A nanobody against a Paenibacillus PqqD family protein

The target, a PqqD family protein from Paenibacillus (possibly one domain of it): MLSNVVYSKNISWTLLSDSMFVFDEITNKMYLFKGLSRDFWLLIQNNSNISDVIKKLAETNNVEYTFMENKVVQITNKLVKKNLLIWS

The starting nanobody, a VHH of 126 residues: QVQLQESGGGLVQAGGSLRLSCAASGGTSGINLMAWFRQAPGKAREFAAGISVGSGSTDYEDSVKGRFTISRDNAKNTMYLQMNSLKPEDTAVYYCAANKIKNPLALGRERLYWYWGKGTQVTVSS

Modelled complex:
Amino acid sequence: MLSNVVYSKNISWTLLSDSMFVFDEITNKMYLFKGLSRDFWLLIQNNSNISDVIKKLAETNNVEYTFMENKVVQITNKLVKKNLLIWS
Amino acid sequence: QVQLQESGGGLVQAGGSLRLSCAASGGTSGINLMAWFRQAPGKAREFAAGISVGSGSTDYEDSVKGRFTISRDNAKNTMYLQMNSLKPEDTAVYYCAANKIKNPLALGRERLYWYWGKGTQVTVSS
């Protein structure tokens, strides 16, 4: 069962054209999100429950839930490992 | 859960006017962007007009600019679309949409809207 995530407190971001720049104020690292990672990051603002975000992403991309779940779980784990997201 | 209910659709002669309403209820705290999308028969759904809840800034698809006016009553959590000088090509199902995304560049990005109404039919006869 998937959990909720929230943004880490010292993270800022801005959308510029089709790219999103995410900045970690603690580490001074900048990340560039495009495509699925960008949309996932923005959609968390609507709903922090990962299963619900996976459902939304699967619907908008016209793919099966399990296919999208695999991609989103990988993205979430990477972002949590980088301290950009926090399990909540 | 945020719920969106459209009203005000109907049949109108070309050159006429309609005013659509979208009432938002249930957990509306944090809604930052609201928009109208429309889907004409046989076409993909497209952005028509959007409004930022906080700043009141608006944006319009070129084909409706000058004819449609979007507005919002913050106290009633209701968004309006005043549609003047209607044309047969405005015939579509009009959907109210909302999201909690703070970035105003998301205003016309259909894939980022989380909350959707069921739609209201607008038919413009010649």

The site lay mainly on the target's helices, with an adjoining strand and loops, and the nanobody reached it through CDR3. Binder residues I101 and L112 met a hydrophobic patch formed by target L42 and L43, and binder W114 lay alongside. Around them, the backbone of the loop hydrogen-bonded to target Q45, N46 and K56, while binder R109 paired with target D18.

Numbering is sequential along each chain rather than by an antibody scheme, and every mutation is in the binder's CDR3. All complexes described here were modeled, so the structures and binding outcomes are predictions, not measurements.

Round 1. W114Y was computed to be unfavorable relative to the starting design. The tryptophan had touched target L43, N46, N47, D52, V53 and K56, and with tyrosine the nanobody could not be placed reliably. The smaller ring probably covered too little of this broad surface. The starting design remained the current lead.

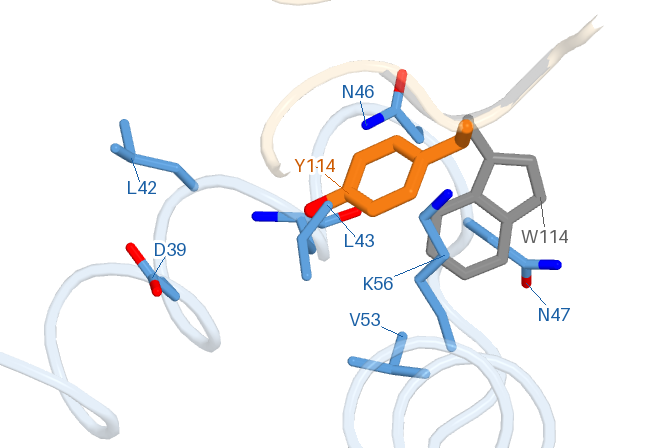
W114Y overlaid on the earlier pose near target L43, N46, V53 and K56, with the old side chain gray, the new one orange and target residues blue. Here and below, any dashes link polar atoms that lie close in one sampled model; some don't hold up in repeat predictions, and the text doesn't count them.

Round 2. L112Y with Y115Q gave a predicted loss and was dropped. L112 had rested against target D39, L42 and L43, whereas Y115 only grazed target N46. The variant had no dependable binding mode. A bulky phenol may fit poorly between those leucines, though the two mutations could not be separated.

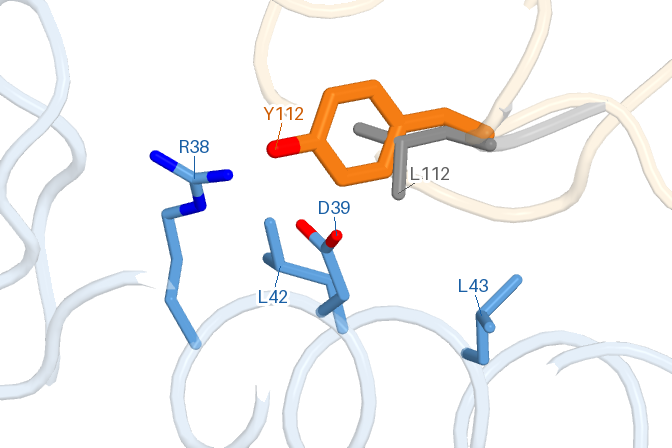
L112Y overlaid on the earlier pose, beside target R38, D39, L42 and L43.

Round 3. Together, I101S and L105I were predicted to be harmful. I101 had leaned on target L42 and Q45, and L105 on target L15; afterwards the docking was uncertain. Serine gives up most of isoleucine's nonpolar surface, a plausible cost, but the altered branching at 105 may also have mattered. Neither was kept.

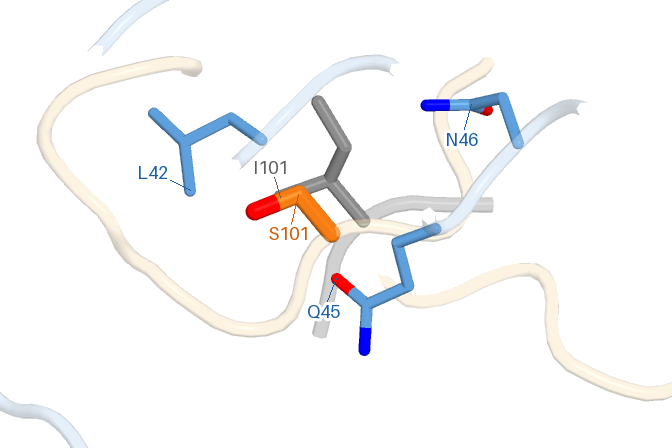
I101S beside target L42, Q45 and N46.

Round 4. N103F made a poorer predicted binder and was set aside. The asparagine had only brushed target T14 and L15, yet phenylalanine left the complex without a well-defined arrangement. Such light contacts explained little, although a large ring might crowd the target or disturb the loop.

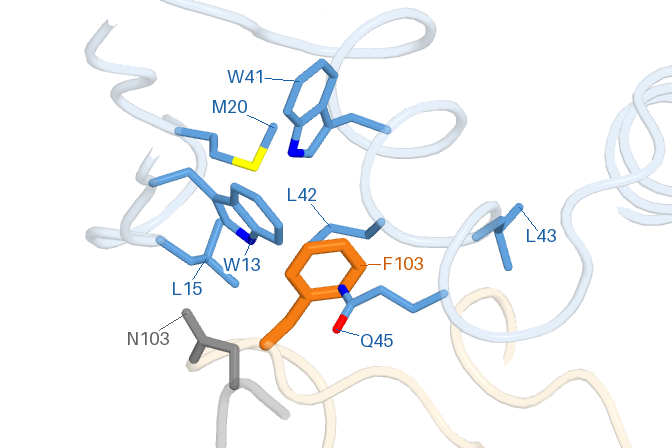
N103F overlaid on the earlier pose, among target W13, L15, M20, W41 and L42.

Round 5. P104W was expected to enhance affinity, and this variant became the current lead. Neither proline nor tryptophan made a consistent contact with the target, so direct packing did not account for the result. Removing proline's backbone constraint may have let CDR3 settle differently; in the new lead, neighboring N103 hydrogen-bonded to target W13.

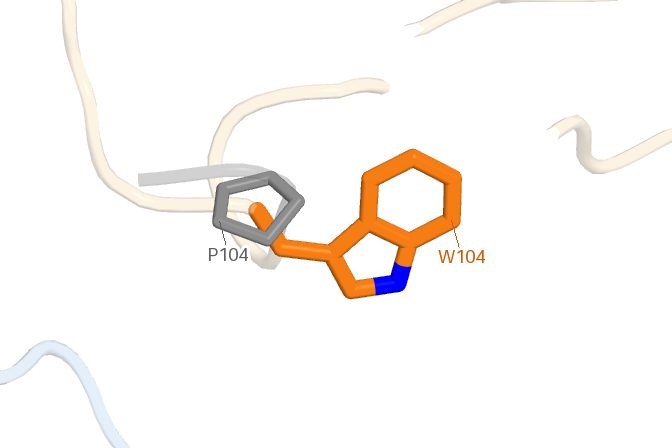
P104W, with no target residue near enough to be drawn.

Round 6. N103G combined with R111I produced a large predicted loss against the new lead. N103 had been hydrogen-bonded to target W13, and R111 to target N61. Neither replacement side chain can make such a bond, and the model no longer settled on a position for the nanobody. Either loss could have been responsible, and both mutations were discarded.

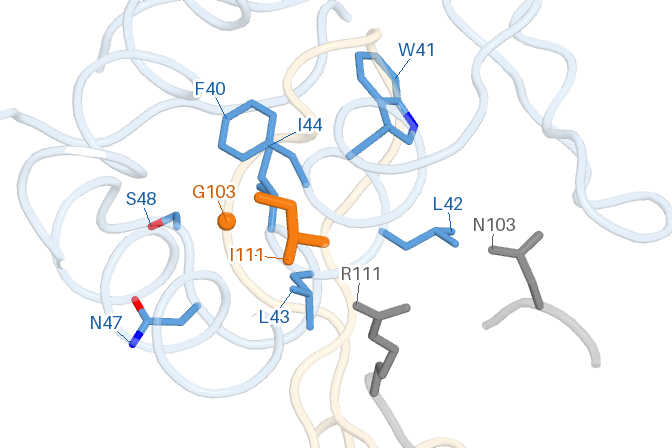
R111I and N103G overlaid on the earlier pose, with target W41, L42, L43 and N47 among the residues drawn.

Round 7. N99T was computed to be strongly unfavorable and was not adopted. N99 had made only glancing contact with target N46, but the threonine variant could not be docked with confidence. The contacts offered no explanation for so large an effect.

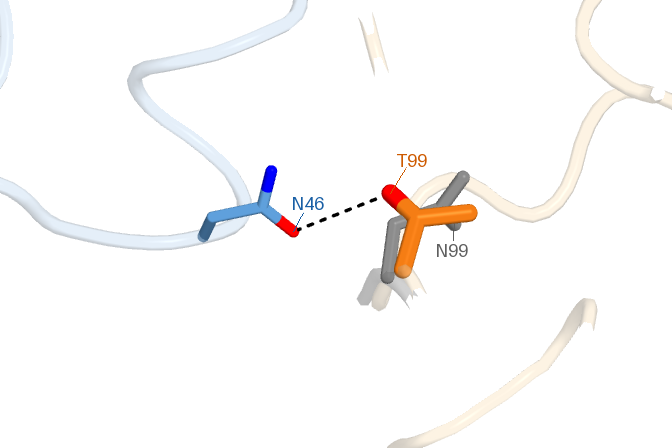
N99T next to target N46.

Round 8. K102R with L105G gave a predicted gain, and both joined W104 in the current lead. Arginine kept the hydrogen bond to target Q45, as expected for a bond made by the backbone. Glycine gave up leucine's packing against target L15 and L16 and merely skimmed L15, while binder N103 gained a hydrogen bond to Q45. A more flexible loop may have been worth more than the lost packing, but the arginine could also have contributed.

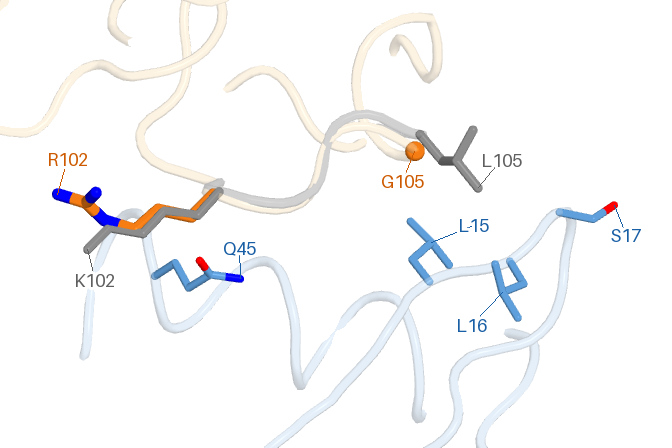
L105G and K102R with target L15, L16, S17 and Q45.

Round 9. The pair N99T and Y115F was predicted to be helpful and was carried into the current lead. T99 formed a hydrogen bond to target N46, which the asparagine had only grazed, and binder I101 extended its packing to target L43. F115, like the tyrosine, scarcely reached N46. Since N99T alone had fared badly in round 7, its effect apparently depended on context, either F115 or the changes at 102 and 105.

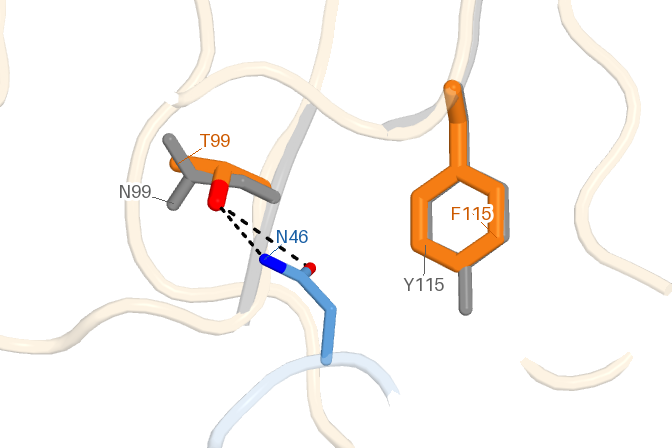
N99T and Y115F near target N46.

Round 10. G105L and L112V together were expected to reduce affinity sharply, and the lead stood. G105 had just skimmed target L15, while L112 sat against target D39, L42 and L43. No reliable complex emerged. Valine may be too short to reach across that patch, and restoring leucine at 105 may have undone the freedom that glycine allowed.

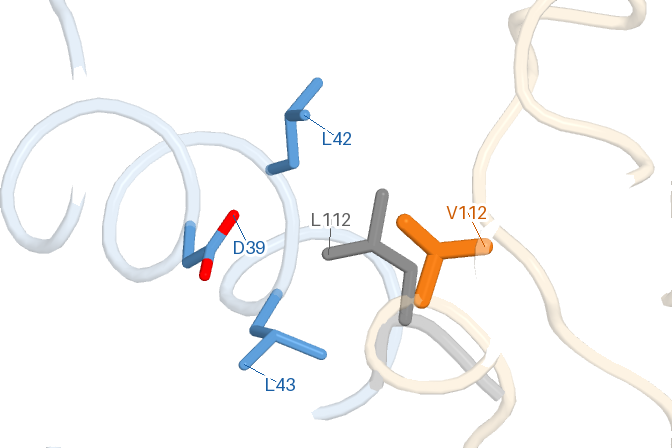
L112V overlaid on the earlier pose, facing target D39, L42 and L43.

Round 11. K100M with G105D made a much poorer predicted binder and was dropped. Methionine preserved lysine's packing and backbone hydrogen bond with target N46. Aspartate added contacts, resting on target L15 and hydrogen-bonding to the backbone of target S17. However, the nanobody shifted, and binder R111 lost a salt bridge to target D39 that was present in the lead. The local additions apparently did not repay that disruption; making the loop more negative near target D18 may also have hurt.

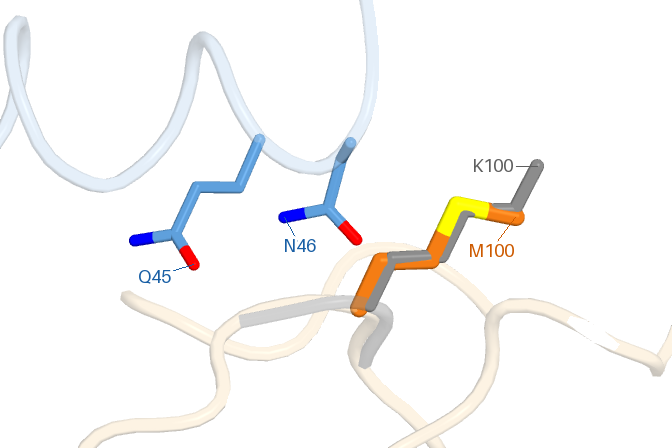
K100M beside target Q45 and N46.

Round 12. G105M plus L112I was computed to be highly unfavorable, so neither was retained. Glycine's slight touch on target L15 and leucine's packing with target D39, L42 and L43 gave way to an uncertain placement. Isoleucine matches leucine in size and hydrophobicity, so any cost at 112 probably came from shape, although methionine at 105 could equally have been the cause.

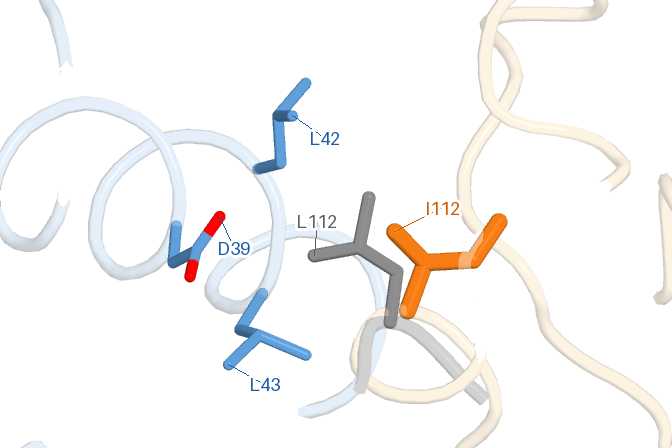
L112I overlaid on the earlier pose, against target D39, L42 and L43.

Round 13. For I101Y, the result was a large predicted loss, leaving the lead unchanged. Isoleucine had fitted against target L42, L43 and Q45, and tyrosine yielded no trustworthy binding mode. As a single mutation, this pointed directly to position 101. Together with the serine in round 3, it suggested a space suited to a medium-sized aliphatic side chain.

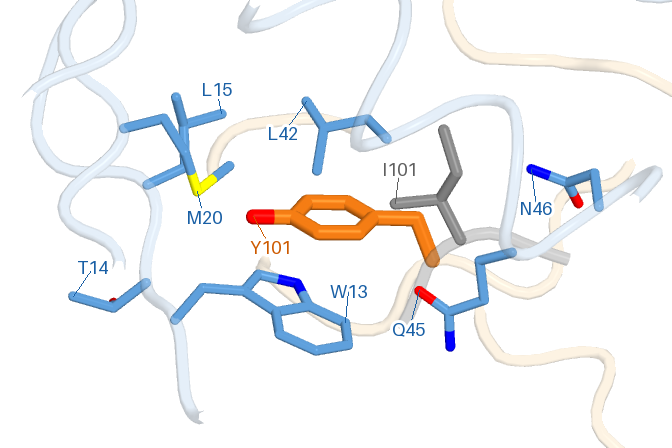
I101Y amid target W13, L15, M20, L42, Q45 and N46.

Round 14. G105F with L112V was predicted to be very harmful and was not kept. Once more the lead's light contact with target L15 and its hold on target D39, L42 and L43 were replaced by an ill-defined complex. The valine shared with round 10 might explain both results, but each round also put a large side chain in place of glycine.

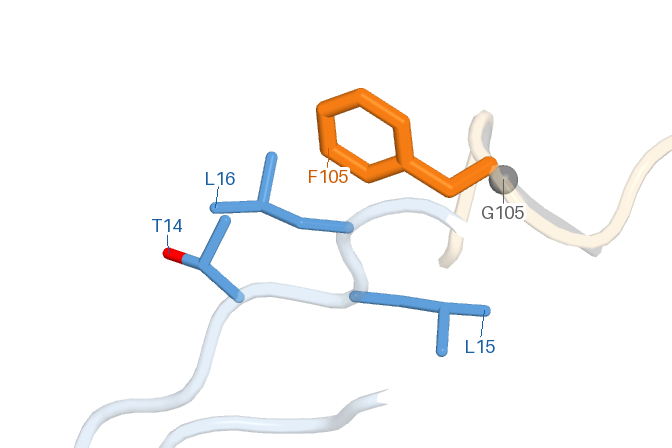
G105F overlaid on the earlier pose, by target T14, L15 and L16.

Round 15. N103I and Y113I were expected to reduce affinity greatly and were discarded. N103 had hydrogen-bonded to target W13 and Q45 and lain against L15, while the backbone of Y113 bonded to target K56. The nanobody adopted a different pose, in which neither isoleucine held a lasting contact. Isoleucine cannot reproduce the amide's bonds at 103, and its branched side chain at 113 may have altered the backbone.

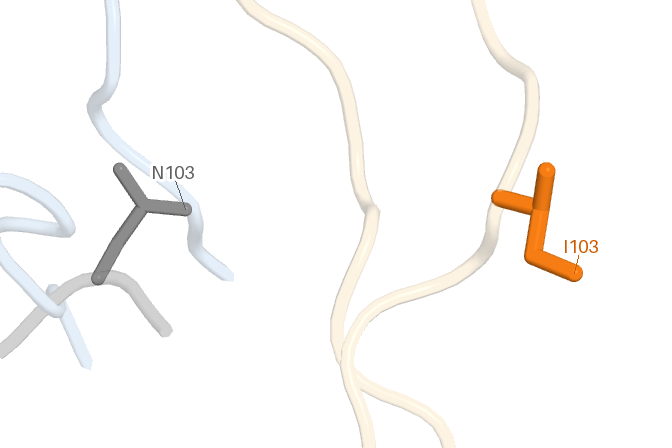
N103I with the old binder laid onto the new pose, and no target residue close enough to show.

Round 16. T99I with R111H gave a far poorer predicted binder, and the lead was retained. Isoleucine, lacking threonine's hydroxyl, lost the hydrogen bond to target N46 and only brushed it. Arginine had formed a salt bridge with target D39, lain against T60 and hydrogen-bonded to N61; histidine managed just a hydrogen bond to D39. Being shorter and mostly neutral, it probably could not span these partners, though both mutations removed polar contacts.

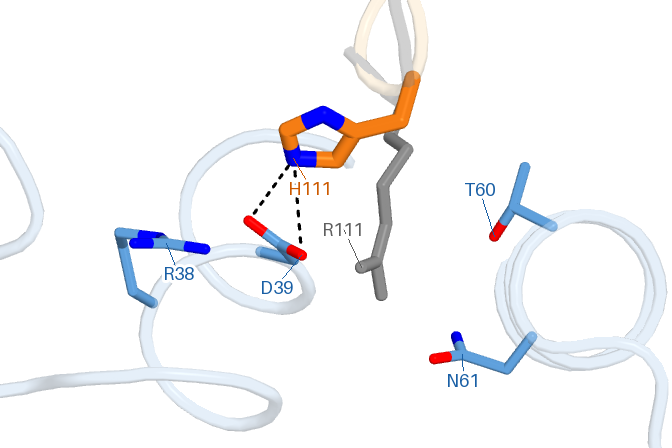
R111H with target R38, D39, T60 and N61.

Round 17. R111L together with W114Y was computed to be strongly unfavorable and was dropped. R111 had linked target D39, T60 and N61, and W114 had covered the surface from target L43 to K56. The variant could not be positioned with any certainty. W114Y had already been a predicted loss by itself, and leucine's inability to form a salt bridge or side-chain hydrogen bond likely added to it.

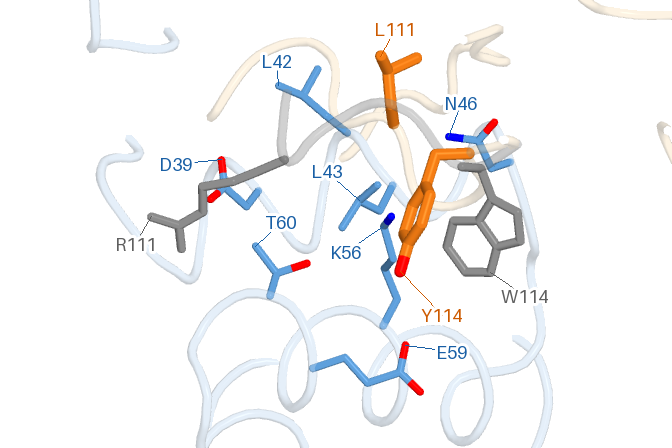
W114Y and R111L overlaid on the earlier pose, near target D39, L43, N46, K56 and T60.

The best design overall was the lead from round 9, carrying N99T, K102R, P104W, L105G and Y115F. It was a far better predicted binder than the start, with a confidently modeled interface.

Its sequence: QVQLQESGGGLVQAGGSLRLSCAASGGTSGINLMAWFRQAPGKAREFAAGISVGSGSTDYEDSVKGRFTISRDNAKNTMYLQMNSLKPEDTAVYYCAATKIRNWGALGRERLYWFWGKGTQVTVSS

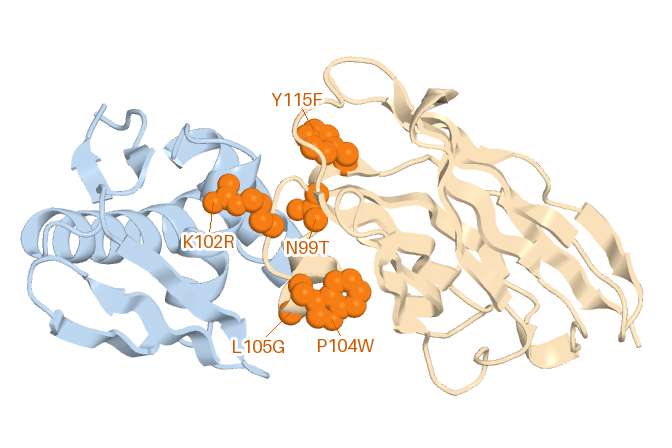
The whole final complex, with the target pale blue, the binder pale orange and side chains that differ from the start as orange spheres.

For this target, the predictions favored a closely fitted hydrophobic center: binder I101 and L112 on target L42 and L43, with the broad ring of W114 beside them. They also favored polar side chains around it, namely N103 for target W13 and Q45, a long, positive R111 for target D39 and N61, and, in the final context, T99 for target N46. Backbone bonds from binder 100, 102 and 113 completed the interface, along with the salt bridge from R109 to target D18. R109 also lay near the like-charged target R38, but it was never varied.

The predicted gains came from peripheral or backbone-bonded positions, including tryptophan in place of proline at 104 and, alongside R102, glycine at 105. The clearest things to avoid were tyrosine at 101 or 114 and phenylalanine at 103, each unfavorable on its own. The predictions also disfavored every variant that replaced L112 or R111 or put a side chain back on G105, although those changes always came in pairs, leaving their individual costs uncertain.